Substitutions in a minibinder against the A2 protein

The starting design is a 76-residue minibinder that rests its first and third helices against the A2 protein. All structures and binding effects described here are computed, and none has been measured.

Target sequence: MAKKWTEEMAEKAATLYTAKLEAEGKDAAAHTDFLDTIAVEVEAVSGKAVRSKLTVMGVYQKPDAVASVAKGGIR

Starting binder: SGFLDVSEEEADKFARNVAKQAGLSEEDARGIAESVKKAIRSPDITNKELYDVMDRNMDVALAIGEERKRRAAAAS

The predicted pose of the binder on its target:
Amino acid sequence: MAKKWTEEMAEKAATLYTAKLEAEGKDAAAHTDFLDTIAVEVEAVSGKAVRSKLTVMGVYQKPDAVASVAKGGIR
Amino acid sequence: SGFLDVSEEEADKFARNVAKQAGLSEEDARGIAESVKKAIRSPDITNKELYDVMDRNMDVALAIGEERKRRAAAAS
Repeated sequence: MAKKWTEEMAEKAATLYTAKLEAEGKDAAAHTDFLDTIAVEVEAVSGKAVRSKLTVMGVYQKPDAVASVAKGGIR
Repeated sequence: SGFLDVSEEEADKFARNVAKQAGLSEEDARGIAESVKKAIRSPDITNKELYDVMDRNMDVALAIGEERKRRAAAAS
């Protein structure tokens, strides 16, 4: 069940995203399946909400167009 | 409304961050912010609907930025 964003949810989402970003790069961290996984973990309404929230926080980094073709399913 | 996750100040921050990442102008950032603020001001909008609006605006902005980059590369 989705709930209103709290500071704790936002911190956890940013931590999970940043860890993936550092370990595997911005294309892997931007993968739809991964963002959906963060949404489930923090009980956010959707992976779209996760990406938007990370962007408000200034944490999100857009994928590279060339690398995203190689990885498929990146938005 | 007091139940939304995103304030109008955060809409401005979102728009600035989107435009910065997409390589778009300050004018484009103001357009993005205006779109999100209109959604915030809509009666009965839910958080889910608001995030869908924000995500859609971000996708459009990133696509525009990529197209401009491709055109610049082709011109050089």

Target residues are labelled as such, and all others belong to the binder. On helix 1, Phe14 lies against target Ser52, Thr55 and Val56, while Asn17 and Gln21 hydrogen-bond to the target backbone. Helix 3 lays Tyr51, Met54 and Met58 on the surface and forms salt bridges, from Asp55 and Asp59 to target Arg51 and from Glu66 to target Lys62. The binder's N-terminal loop meets target Lys4 and Trp5. Each round modifies the template, meaning the best design so far, and is judged against it. Only beneficial rounds are carried forward.

1. Glu10Ala, Asn17Gln, Gln21Glu and Asp55Gln are together predicted to be strongly deleterious. In the template, Glu10 touches target Val56, Asn17 bonds to the backbone of target Thr55, and Gln21 to that of target Tyr60 and Lys62. The variant cannot be placed reliably. Altered hydrogen bonding and the loss of Asp55's charge beside target Arg51 are plausible causes, but cannot be separated.

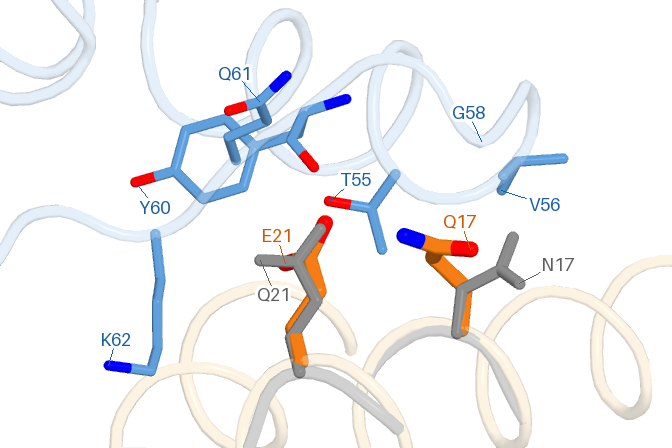
Asn17Gln and Gln21Glu are overlaid on the template's pose, with old side chains gray, new ones orange, and target residues including Thr55, Tyr60 and Lys62 blue. Only one of the repeated predictions is pictured each time, with dashes for its possible hydrogen bonds; the text goes by what most predictions agree on, which may be fewer bonds.

2. Tyr51Arg alone is predicted to be highly deleterious. The helix 3 tyrosine hydrogen-bonds to target Trp5 and nestles against target Trp5, Ala49 and Ser52. Arginine reaches only target Val45 and Ala49, and Asp5 loses its bond to the target Trp5 backbone. A flexible cation probably fills this partly nonpolar site less well than a ring.

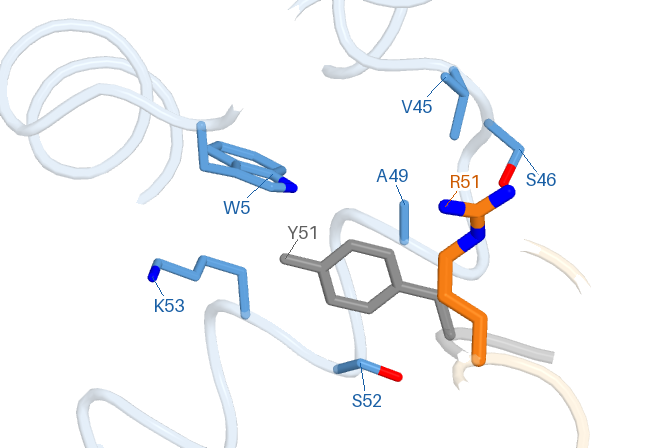
Tyr51Arg is shown among target Trp5, Val45, Ala49 and Ser52.

3. Leu4Ile is predicted to be neutral. Either isomer only grazes target Lys4 from the N-terminal loop, which may explain the indifference. Leu4 stays.

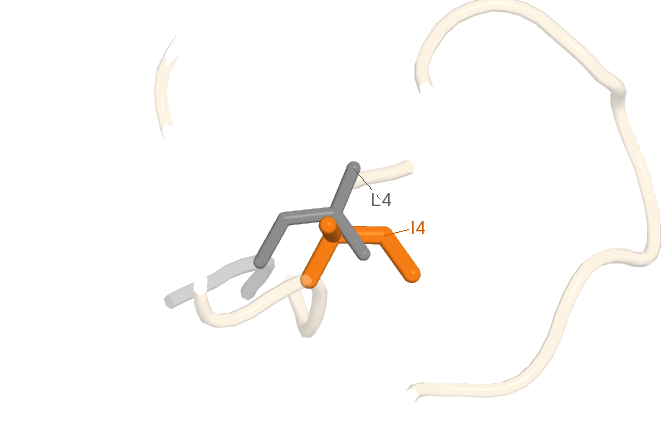
Leu4Ile is shown with no target residue near enough to draw.

4. For Gly2Thr, Asp5Leu, Asn47Gln and Asp55Glu, the prediction is severely deleterious. The loop loses its hydrogen bonds to target Lys4 and Trp5, although Leu5 and Gln47 lean on that lysine. The longer Glu55 gives up target Arg51 and bonds instead to target Ser46 and the backbone of target Ala49. These new contacts apparently fail to compensate.

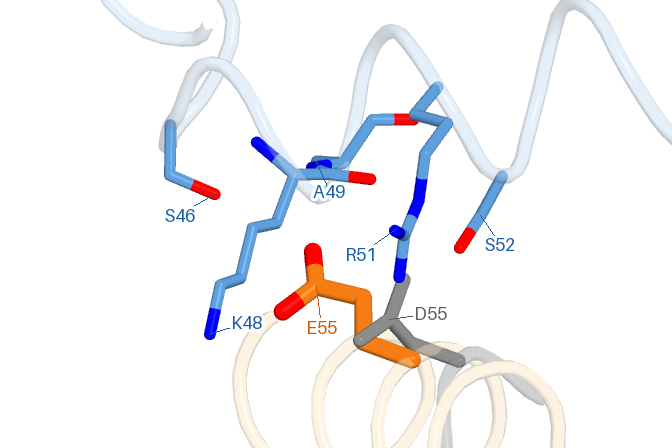
Asp55Glu appears beside target Ser46, Lys48, Ala49 and Arg51.

5. Combining Phe3Tyr, Phe14Ser, Asp55Trp and Met58Thr is predicted to be strongly deleterious. The binder shifts, with Ser14 bonding to the backbone of target Val56 and Thr58 scarcely reaching the surface. Trp55 leaves target Arg51 for target Thr55, Tyr60 and Lys62. Shrinking nonpolar side chains while replacing an acid with a bulky ring likely spoils the original fit.

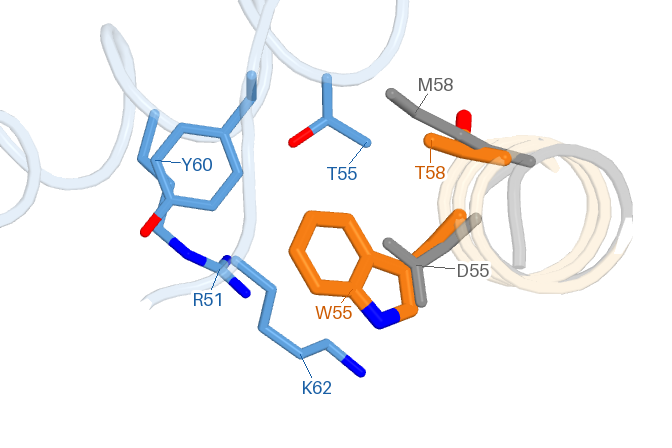
Asp55Trp and Met58Thr are shown near target Arg51, Thr55, Tyr60 and Lys62, with the old binder overlaid on the new pose.

6. A large deleterious effect is predicted for Glu10Arg, Phe14Leu, Asn17Gln and Asp55Asn. No dependable pose emerges, so the new contacts are unknown. The set removes the ring beside target Val56 and the charge paired with target Arg51. It also makes the binder more positive, which may suit this lysine-rich surface poorly.

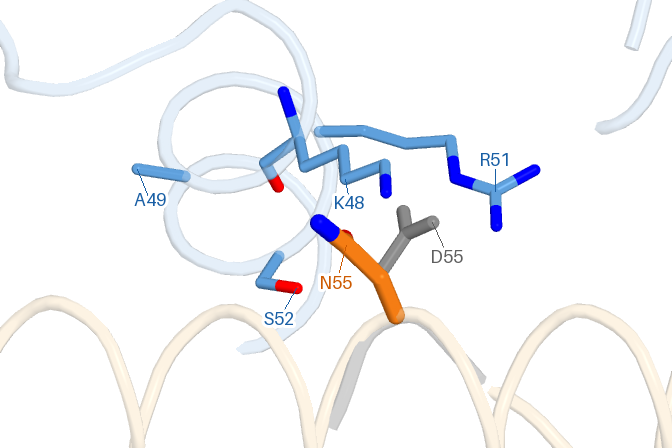
Asp55Asn is overlaid on the template's pose near target Lys48, Arg51 and Ser52.

7. Phe14Gly by itself is predicted to be severely deleterious. The ring that covers target Ser52, Thr55 and Val56 is gone, and the binder has no reliable placement. Lost packing is the likely reason, though glycine may also loosen helix 1.

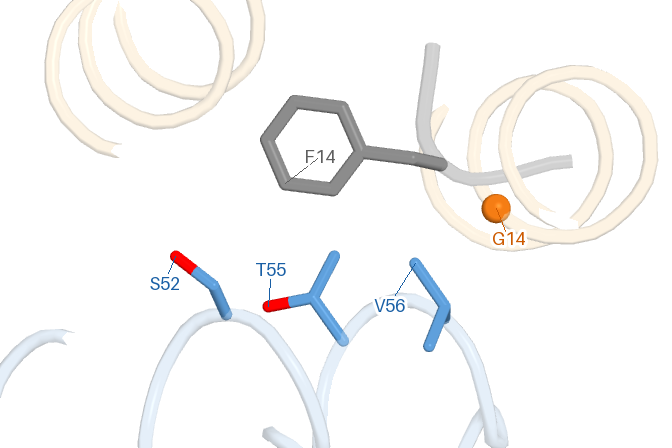
Phe14Gly is shown facing target Ser52, Thr55 and Val56.

8. Asp5Glu, Phe14Tyr, Asp59Val and Glu66Ser come out neutral in the prediction. Tyr14 keeps the phenylalanine's contacts, and Glu5 hydrogen-bonds to target Trp5. The salt bridges from positions 59 and 66 vanish, while Asp52 gains one with target Lys48. The lost bridges may be dispensable or merely offset. The starting design remains the template.

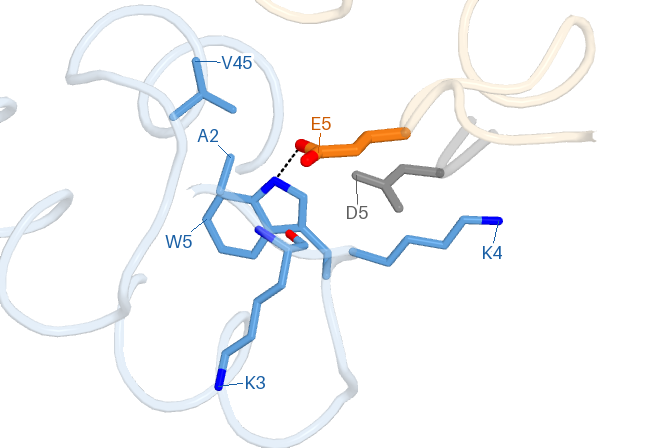
Asp5Glu appears near target Lys4, Trp5 and Val45.

9. Gln21Leu is predicted to be beneficial and enters the template. Glutamine bonds to the backbone of target Tyr60 and Lys62, whereas leucine simply rests against that tyrosine. Hydrogen bonds to a loop compete with water, so covering nonpolar surface may be worth more here.

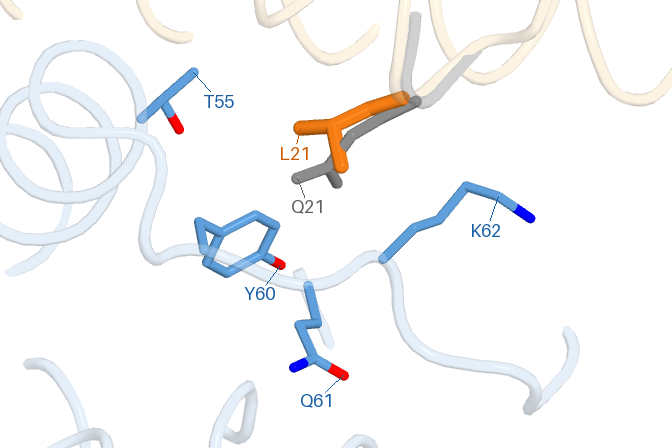
Gln21Leu is shown beside target Tyr60, Gln61 and Lys62.

10. Glu10Asp, Val18Ile, Asp52Lys and Asp55Ala are jointly predicted to be deleterious. In the updated template, Glu10 pairs with target Lys53, and Asp55 with target Arg51 and Arg75. These salt bridges disappear, though Ala55 keeps the backbone hydrogen bond to target Arg51 and Asp59 picks up target Lys48. Positions 18 and 52 have little contact to lose, so the broken bridges are the likelier cause.

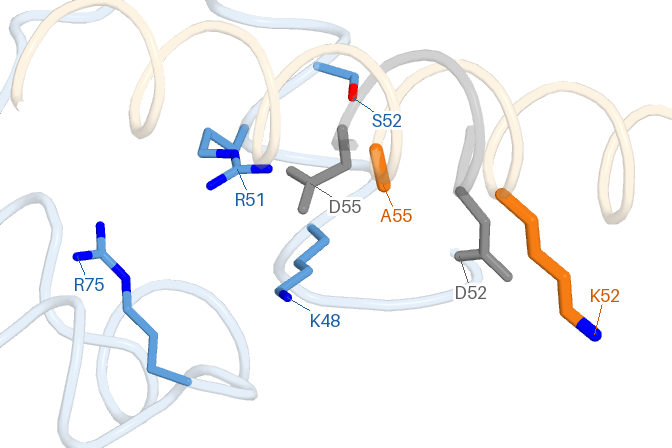
Asp55Ala and Asp52Lys appear with target Lys48, Arg51 and Arg75.

11. With Asp52Gly, Asp55Glu, Asp59Glu and Glu66Arg, the predicted effect is highly deleterious. The binder sits differently, and both lengthened acids abandon target Arg51: Glu55 touches target Thr55, and Glu59 pairs with target Lys62. Arg66 has no lasting contact. Keeping the charge at positions 55 and 59 does not preserve the arrangement in this combination.

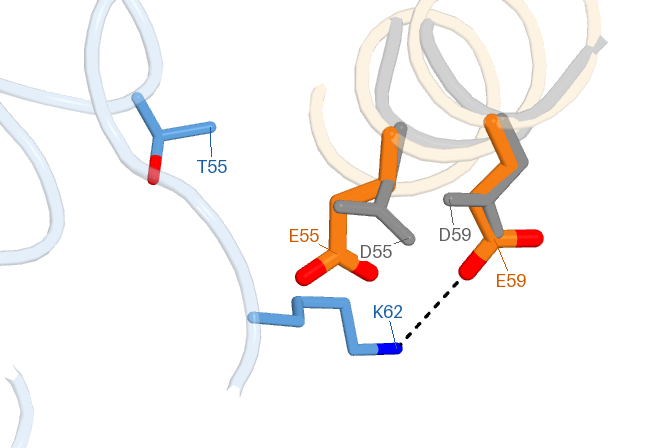
Asp55Glu and Asp59Glu are shown near target Thr55 and Lys62, with the old binder overlaid on the new pose.

12. The set Phe3Gly, Glu10Asp, Leu62Phe and Ser76Gln is predicted to be neutral and is not kept. Phe62 retains leucine's contact with target Lys62 and adds target Tyr60. However, the shorter Asp10 loses target Lys53, and Lys13, Asn17 and Leu21 shed some packing. Gains and losses may cancel.

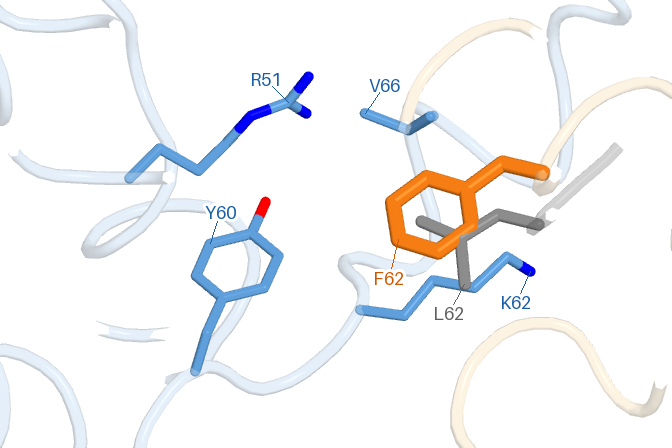
Leu62Phe is shown with target Arg51, Tyr60, Lys62 and Val66.

13. A beneficial effect is predicted for Ile45Met, Asn47Asp, Lys48Arg and Leu62Phe, and all join Leu21 in the template. Asp47 forms a salt bridge with target Lys4, which also gains a hydrogen bond from the Phe3 backbone. Arg48 adds a bond to the backbone of target Val45, and Phe62 again spans target Tyr60 and Lys62. Met45 makes no persistent contact. Both ends of the helix 3 interface seem better secured, but no single substitution can take the credit.

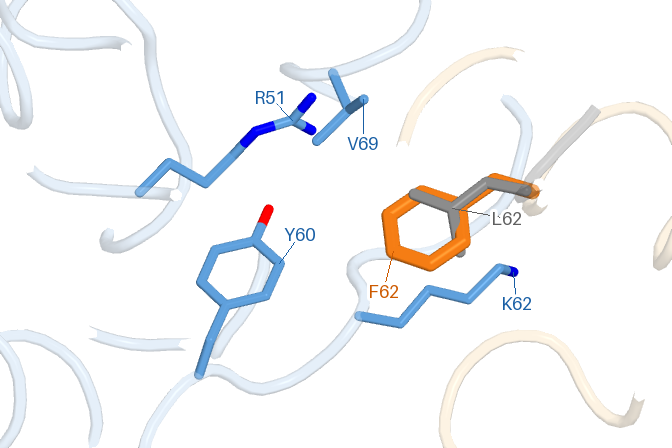
Leu62Phe appears among target Arg51, Tyr60, Lys62 and Val69.

14. Phe62Tyr is predicted to be deleterious. Both rings lie against target Tyr60 and Lys62, so the contacts do not explain the difference. The hydroxyl might be partly buried without a partner.

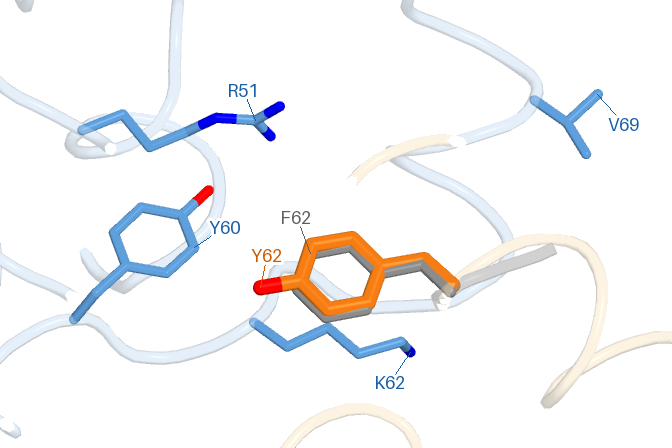
Phe62Tyr is shown next to target Tyr60 and Lys62.

15. The prediction for Lys13Phe, Val18Gln, Leu21Ile and Asp59Glu is strongly deleterious. Phe13 only skims target Val56, where lysine packs. Leu21 touches target Lys62 in this template, whereas Ile21 meets target Tyr60. Glu59 keeps the bridge to target Arg51, but Asp55 loses its backbone bond there. These modest changes hardly explain so large an effect; the substitutions may also disturb helix 1 itself.

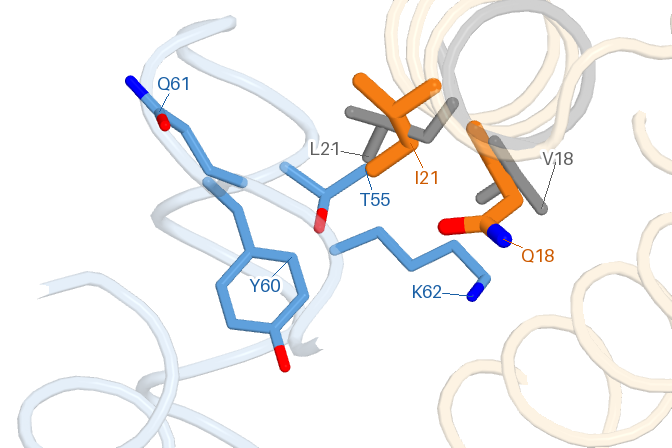
Leu21Ile and Val18Gln appear near target Thr55, Tyr60 and Lys62.

16. Asp5Gly, Glu10Ser, Lys13Arg and Asp52Ile are predicted to be severely deleterious as a group. Gly5 lets go of target Lys4 and Trp5, and Ser10 cannot form the salt bridge with target Lys53, while Arg13 still touches target Val56. Phe3 switches to target Lys53 and Met57, and Arg48 and Tyr51 lose their hydrogen bonds. A rearranged loop may be unsettling the neighbouring helix 3 contacts.

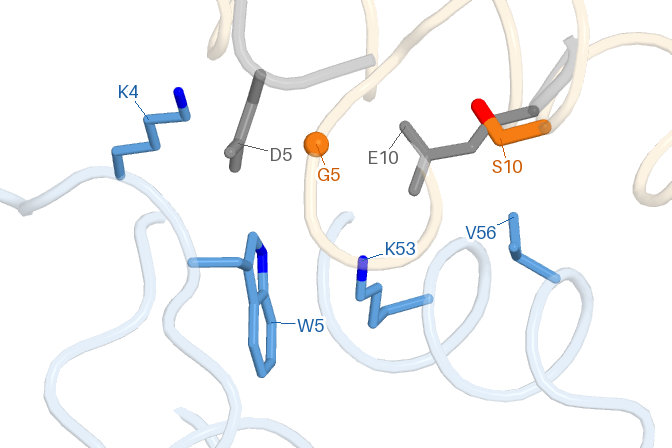
Asp5Gly and Glu10Ser are shown with target Lys4, Trp5, Lys53 and Val56.

The best design overall comes from round 13 and carries Gln21Leu, Ile45Met, Asn47Asp, Lys48Arg and Leu62Phe. It is predicted to improve on the start, and its interface is modelled with confidence.

Final binder: SGFLDVSEEEADKFARNVAKLAGLSEEDARGIAESVKKAIRSPDMTDRELYDVMDRNMDVAFAIGEERKRRAAAAS

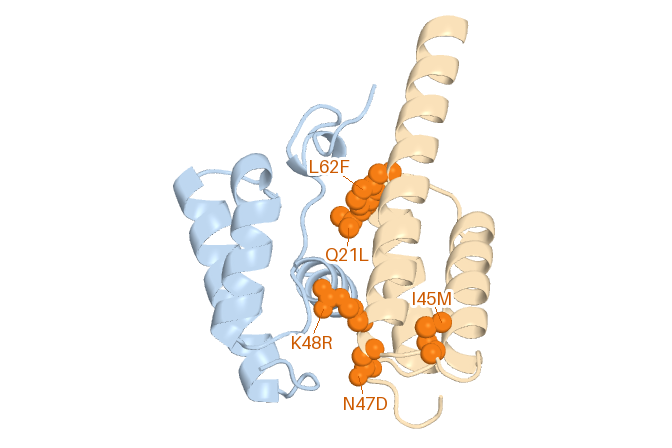
The whole final complex shows the target in pale blue and the binder in pale orange, with side chains that differ from the start as orange spheres.

The predictions favor an aromatic center, with Phe14 over target Ser52, Thr55 and Val56, and Tyr51 against target Trp5. Tyrosine appears tolerated at position 14, but glycine there and arginine at 51 are each strongly disfavored. Beside target Tyr60 and Lys62, they favor nonpolar side chains: leucine over glutamine at 21, and phenylalanine over tyrosine at 62.

Around this center, they favor acids facing the target's basic residues, notably Asp55 at target Arg51, along with Glu10 near target Lys53 and an acid at position 5 near target Lys4 and Trp5. Asp47 and Arg48 belong to a favored set that adds bonds to target Lys4 and Val45. These polar preferences are less certain because they rest on grouped substitutions. Still, every set that replaces Asp55, even with glutamate, or removes the acid at position 5 or 10 is predicted to be deleterious, so those changes are best avoided.